Design review of a nanobody against a muconolactone isomerase domain-containing protein

The starting design is a 125-residue nanobody (VHH) that has no reliably modeled position on its target, a muconolactone isomerase domain-containing protein from unclassified Ignavibacteria. All structures and binding effects here are computed, and none has been tested by experiment.

Target, possibly one domain of the protein: MDMKEFMATISLPEVISEEYIERIPAQKEYIGKLVSQKKITSYALSSDKTKLWRTFSVNSKEEIRELLLEFPLYLCMDIEIDGLLFHENTKLLFPQLFFN

Starting nanobody: QVQLVESGGGVVQPGRSLRLSCAASGSISNIRIMGWYRQAPGKQRELVASIRLSTGTTNYADSVKGRFTISRDNSKNTMYLQMNSLKPEDTAVYYCYAISAGFDENGRLKRYIYWGQGTQVTVSS

Backbone model:
Amino acid sequence: MDMKEFMATISLPEVISEEYIERIPAQKEYIGKLVSQKKITSYALSSDKTKLWRTFSVNSKEEIRELLLEFPLYLCMDIEIDGLLFHENTKLLFPQLFFN
Amino acid sequence: QVQLVESGGGVVQPGRSLRLSCAASGSISNIRIMGWYRQAPGKQRELVASIRLSTGTTNYADSVKGRFTISRDNSKNTMYLQMNSLKPEDTAVYYCYAISAGFDENGRLKRYIYWGQGTQVTVSS
């Protein structure tokens, strides 16, 4: 299966509305579902908590667009999608260096 | 590109009911949320009710919970607000709104909000 990888760059809102707060539990549940399905493969949060990067492994660009439109909070977020040539986790590449 | 037309406003006594309608036309395929805001004289526009079209999930302001019900017809281009047990504080201009959303060819999420012209609801003895 030839999966494609994408980076979603998400800018988080500066002003937190009551509507935003009410949707946080649903957002967390949906994210957990996508992680368990191995569709979200990594994430990083900026130290000032204003930006979130999530990588996706999915079948097509159309699939990640559909997934992101189902986020409970997508209307409160600025989102940019980039296709990735590759995505690597180098922590798995270095275990052998510590046991030689 | 999206036109919203409200109807059903009027003058009623406290405790009575009204039903507002909002008909959407134009480029409606990307509409994701529809709902109602209201604005009383001298106050800011506030959310009354909304519905997410993909799931049917509804949201209501605390001041109207249990009294107002948002719904859609089976064509999904007309939305209703059933307003029961009306109070004088419900007096306002009610605006239908719609939010469209989608990704452009550069992968950026674009959102647009559309407003109706408003319909007056007056609750007084």

Numbering runs sequentially along each chain, without an antibody scheme. Substitutions are always in the binder, and each mutant is built on and compared with the parent, the best design so far.

R108K exchanges one positive side chain for another in CDR3, where the arginine has no assignable contacts. It has no real effect on predicted binding. The pose stays uncertain, and the parent is kept.

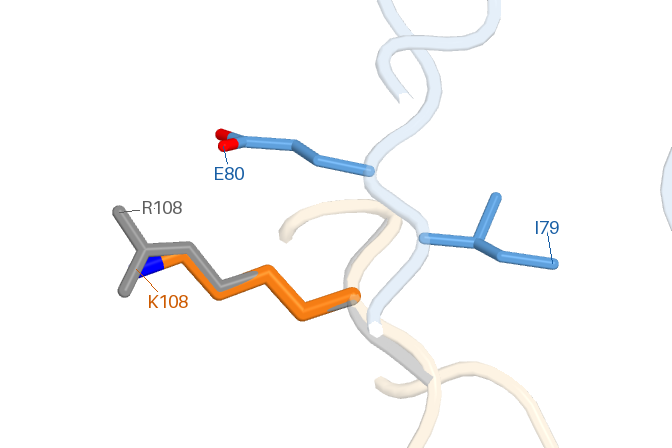
R108K near target I79 and E80, with the old side chain gray, the new one orange and target residues blue. Dashes in these pictures mark polar contacts in a single prediction; the text follows the consensus of the predictions, so the two can differ.

R32I replaces a CDR1 arginine, also without known partners, with a branched hydrophobic residue. We'd expect this mutant to bind more weakly than the parent. Neither has a dependable pose, so contacts cannot explain the loss.

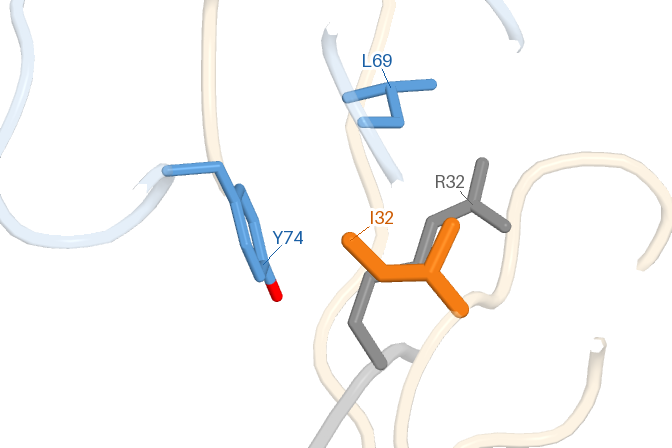
R32I near target L69 and Y74.

R32I+R52M+E105S+R108M removes charges from all three CDRs, at positions with no established contacts. My read of the prediction is a probable loss in affinity. The pose remains unresolved. R32I is unfavorable alone, but the share of the other substitutions is unknown.

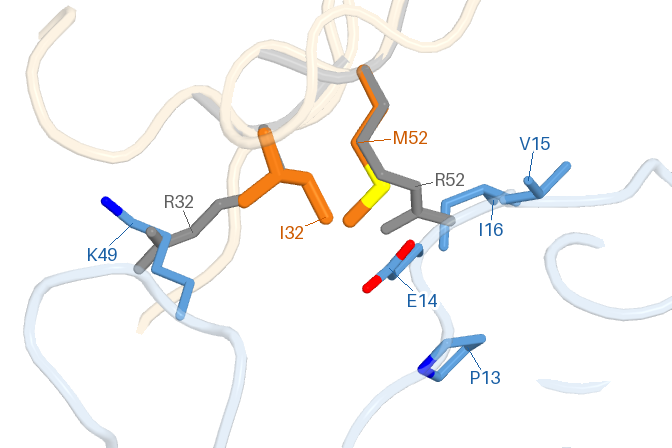
R52M and R32I with target P13, E14, V15, I16 and K49, the old binder laid onto the new pose.

A101Y puts a large aromatic ring in place of a CDR3 alanine whose partners are still undefined. It weakens predicted binding. The site may have little room, though there is no trustworthy pose to check this against.

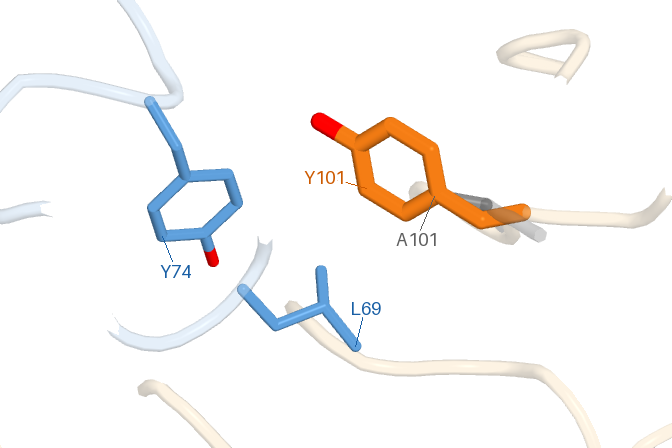
A101Y with target L69 and Y74, the old binder laid onto the new pose.

T55H swaps a CDR2 threonine, with no contacts yet assigned, for histidine. We'd expect binding on par with the parent's. The nanobody still has no settled position, and the threonine stays.

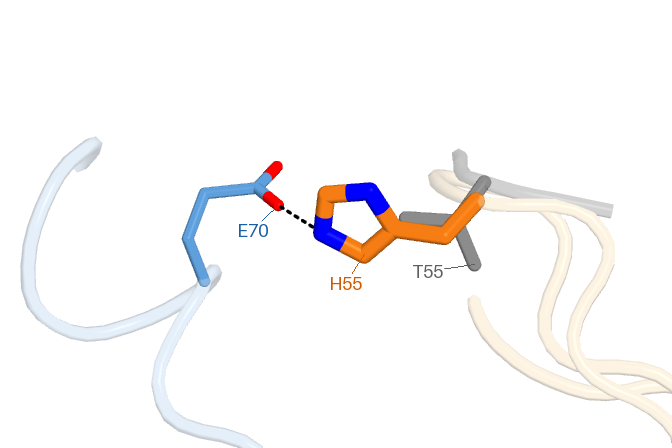
T55H near target E70.

G102W replaces a CDR3 glycine, likewise without known partners, with tryptophan. I read the modeling as a probable gain in affinity, and this mutant becomes the parent. A credible pose now emerges, yet W102 makes no consistent contact with the target. The benefit may be indirect: replacing flexible glycine could restrict the loop to shapes that fit.

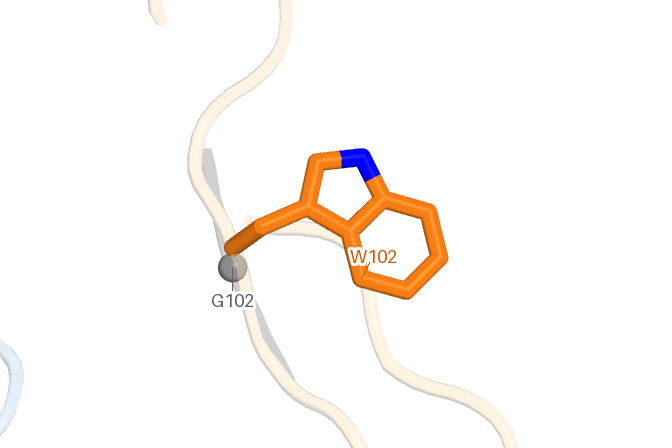
G102W, with no target residue close enough to be drawn.

L109V shortens a CDR3 leucine that rests against target Y74 and I79 and forms a backbone hydrogen bond with I79, part of a strand. It sharply weakens predicted binding. The pose becomes unreliable again. Valine can make the same backbone bond, so the likely problem is that its shorter, beta-branched side chain cannot fill the leucine's place.

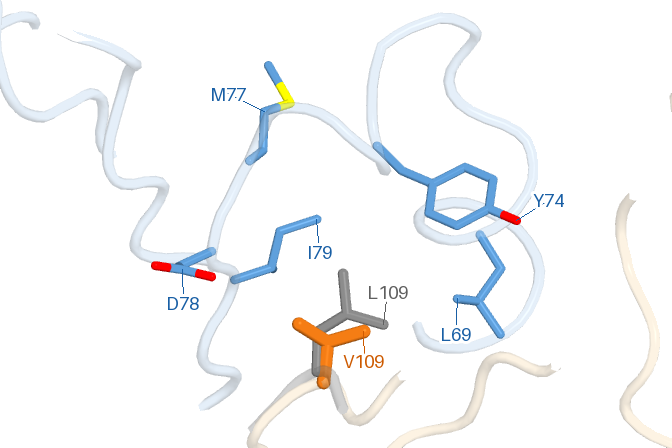
L109V with target L69, Y74, M77, D78 and I79.

R52W changes a CDR2 arginine that hydrogen-bonds to the backbone of target L69. We'd expect about the same binding as the parent's. The tryptophan lies against target R23, P72 and Y74, so new packing may simply offset the lost polar bond. R52 is retained.

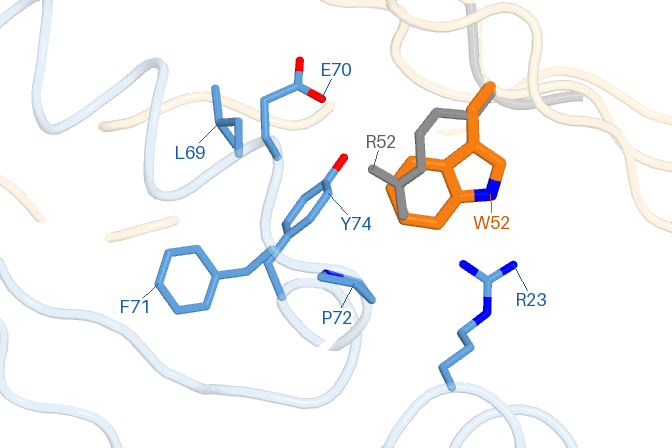
R52W with target R23, L69, E70, F71, P72 and Y74.

R111K alters a CDR3 arginine that touches target L75, hydrogen-bonds to the M77 backbone and forms a salt bridge with D78. The computed result is a probable gain in affinity, and K111 is carried forward. The lysine gives up the salt bridge but bonds to the backbone of both L75 and M77, still touching L75. Its compact amine may suit the carbonyls at this helix end better than arginine's broad, flat tip.

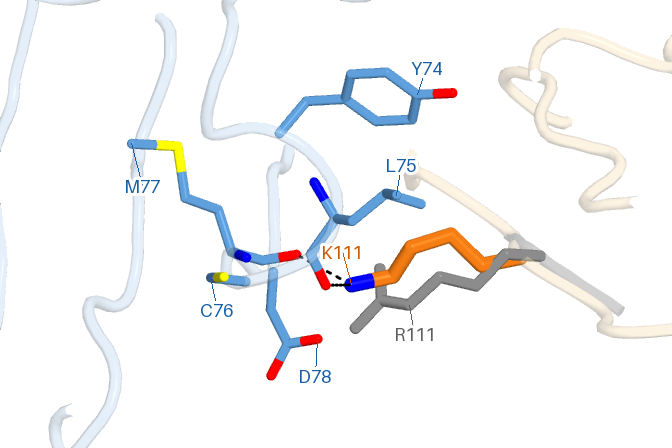
R111K with target Y74, L75, C76, M77 and D78.

N106M+L109W changes two CDR3 residues: N106 only grazes target I81, while L109 packs against I79 and pairs with its backbone. The combination greatly weakens predicted binding, and no dependable pose remains. Neither substitution is isolated, but the result with L109V makes me suspect that position 109 needs something close to leucine's shape.

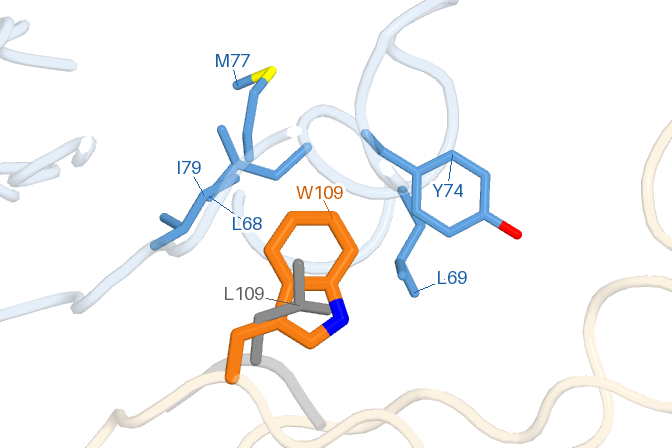
L109W with target L68, L69, Y74, M77 and I79.

S50I+S54K+A101V+G107A spans CDR2 and CDR3. S50 has no regular partner, S54 hydrogen-bonds to target E70, A101 touches Y74, and G107 makes a backbone hydrogen bond with I81. We'd expect far weaker binding than the parent's. The pose is lost, and no single substitution can be blamed. Crowding at 101 is one possibility, consistent with A101Y.

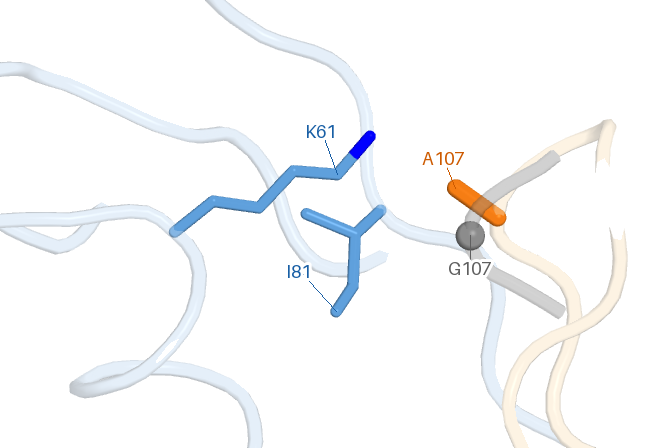
G107A with target K61 and I81.

G107R alone adds a long, positive side chain at the glycine that pairs with the backbone of target I81. My read of the model is a probable loss in affinity. The arginine keeps that pairing, adds packing and hydrogen bonding to I81, and forms a salt bridge with target D82, so its contacts do not explain the loss. Repulsion from nearby target K61 may outweigh them.

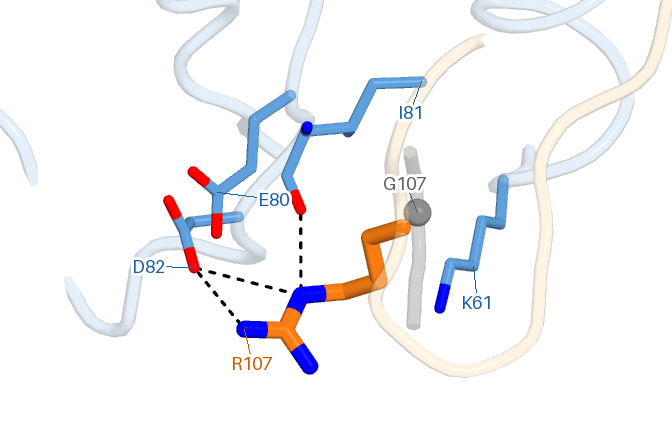
G107R with target K61, E80, I81 and D82.

F103T removes a CDR3 phenylalanine nestled among target R65, L68 and L69 on a helix and I79 and I81 on the strand. It severely weakens predicted binding, leaving no reliable pose. The ring probably anchors the loop in a largely hydrophobic site between helix and strand, which small, polar threonine cannot fill.

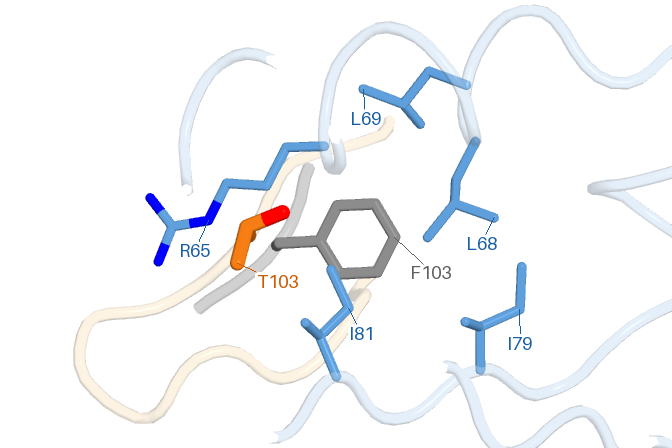
F103T with target R65, L68, L69, I79 and I81, the mutant laid onto the earlier design's pose.

I33F enlarges a CDR1 residue that touches target L75. We'd expect stronger binding than the parent's, and the substitution is adopted. The phenylalanine reaches target Y74 as well as L75, probably covering more of this hydrophobic patch than isoleucine can.

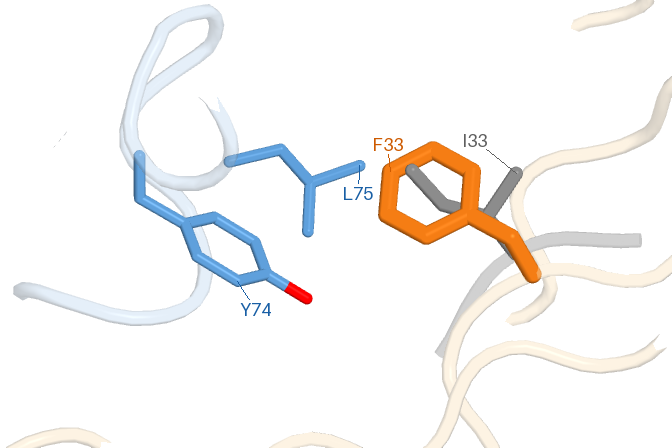
I33F with target Y74 and L75.

I99N+I113D makes two CDR3 isoleucines polar; I99 lies against target L75, and I113 has no lasting contact. The prediction reads as a probable gain in affinity, so both go forward. N99 hydrogen-bonds to target Y74 and packs against Y74 and L75, while D113 makes no steady contact. Elsewhere, binder R32 gains a salt bridge with target E66, F33 reaches target R23, and framework Y37 hydrogen-bonds to target E19, though binder K111 stops packing on L75. The nanobody seems to settle a little differently. The bond to Y74 is a plausible cause, but the two substitutions are not separated.

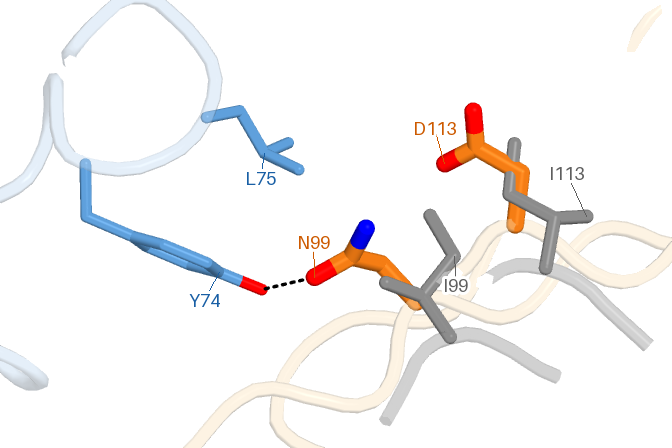
I99N+I113D with target Y74 and L75.

G107D places a negative charge at the CDR3 glycine paired with the target I81 backbone. It leaves predicted binding essentially unchanged, and the parent stands. The aspartate keeps the pairing, packs against target K61 and I81, and forms salt bridges with K61 and R65, while binder R52 picks up contact with target E70. The charge suits the site, but the cost of shedding water or losing glycine's backbone freedom may cancel the benefit.

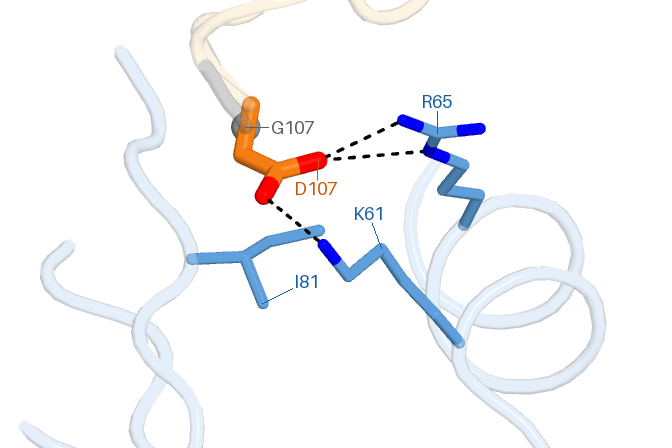
G107D with target K61, R65 and I81.

S54R lengthens the CDR2 serine that hydrogen-bonds to target E70. We'd expect this mutant to bind more tightly, and it becomes the parent. R54 forms a salt bridge with target E66 and lies along E70, which also gains a salt bridge from binder R32. A long, positive side chain probably complements this acidic face of the helix.

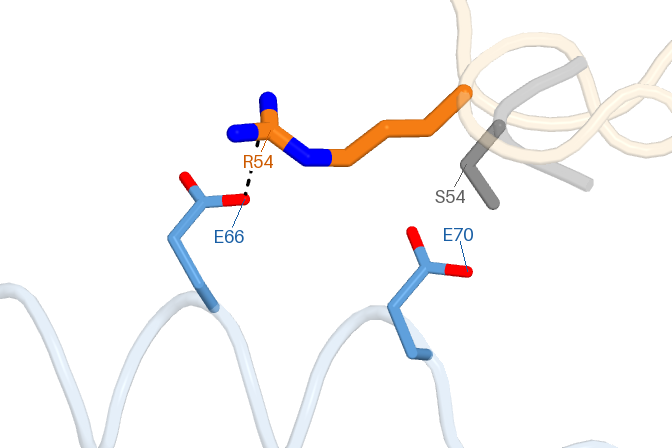
S54R with target E66 and E70.

G107D is tried again, now alongside R54, with the glycine still bonded to the target I81 backbone. My read of this prediction is probably no real difference, so glycine stays. The same packing and salt bridges to target K61 and R65 appear, a reminder that attractive contacts need not bring a net gain.

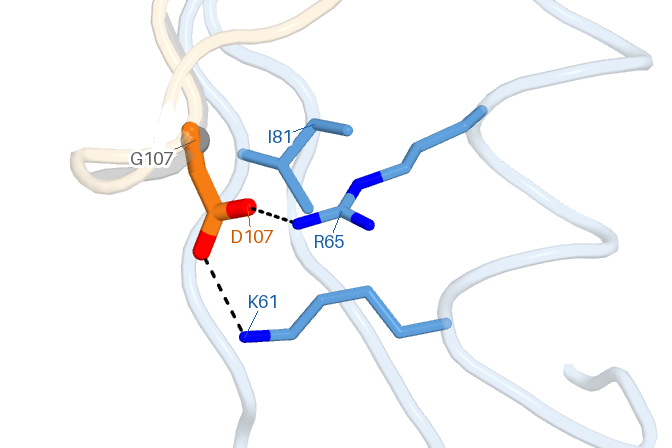
G107D in the R54 background, with target K61, R65 and I81.

I31V+R32Q+N59E+G107D touches all three CDRs. I31 and N59 have no consistent partners, R32 forms salt bridges with target E66 and E70 and touches L69, and G107 pairs with I81. The combination improves predicted binding and is kept. V31 still has no steady contact, and Q32 trades the salt bridges for packing against target L69 and Y74. E59 forms a salt bridge with target R23, D107 again engages K61 and R65, and binder T55 now touches target E70. Since G107D alone is neutral, the gain probably needs at least one of the other substitutions. N59E is a reasonable candidate, but it is not isolated.

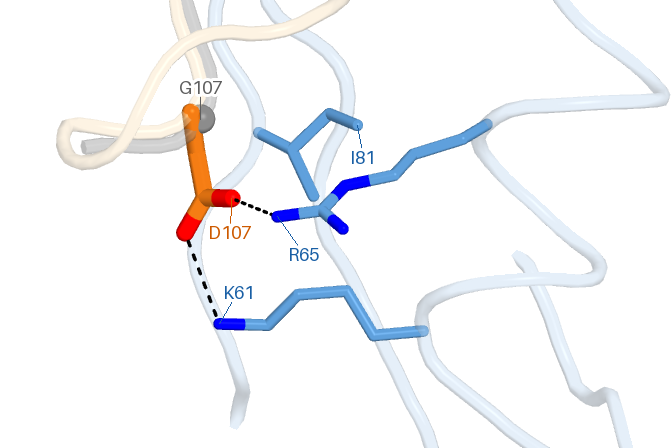
G107D within I31V+R32Q+N59E+G107D, with target K61, R65 and I81.

The best design overall carries I31V+R32Q+I33F+S54R+N59E+I99N+G102W+G107D+R111K+I113D. It is predicted to bind far better than the start, with a confidently modeled interface.

Final nanobody: QVQLVESGGGVVQPGRSLRLSCAASGSISNVQFMGWYRQAPGKQRELVASIRLRTGTTEYADSVKGRFTISRDNSKNTMYLQMNSLKPEDTAVYYCYANSAWFDENDRLKKYDYWGQGTQVTVSS

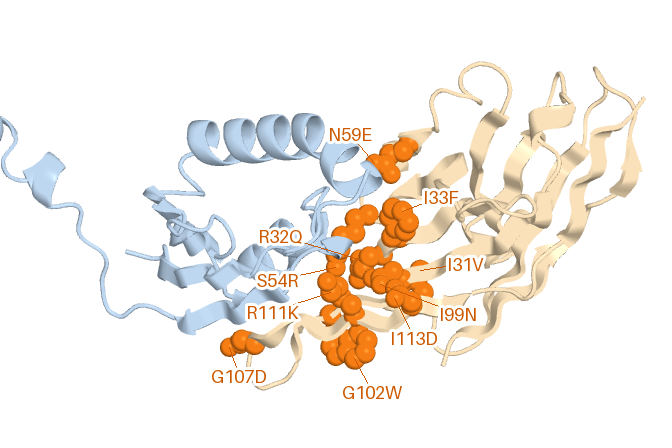
The whole final complex, with the target pale blue, the binder pale orange and side chains that differ from the start as orange spheres.

The predictions favor a binder whose CDR3 lies along the target strand, with binder positions 107 and 109 pairing with the backbone of target I81 and I79. They favor phenylalanine at 103, between that strand and target L68 and L69, and leucine at 109. Around target Y74 and L75, the preferred set is an aromatic at 33, a small residue at 101, and lysine at 111 to meet the backbone. Asparagine at 99 fits here too, though it is tested only in combination. Tryptophan at 102 is favored despite having no steady contact.

Around this core, the models favor arginine at 54 beside target E66 and E70, although the final structure shows packing there rather than a salt bridge. Binder R52 bonds to the backbone of target F71 and P72, and framework Y37 and L47 meet target E19. Binder E59, D107 and R108 face the opposite charges of target R23, K61 with R65, and E80, respectively, but none of these pairings is shown to help alone. The predictions argue against a small, polar residue at 103, reshaping L109, bulk at 101, arginine at 107 and, less certainly, isoleucine at 32.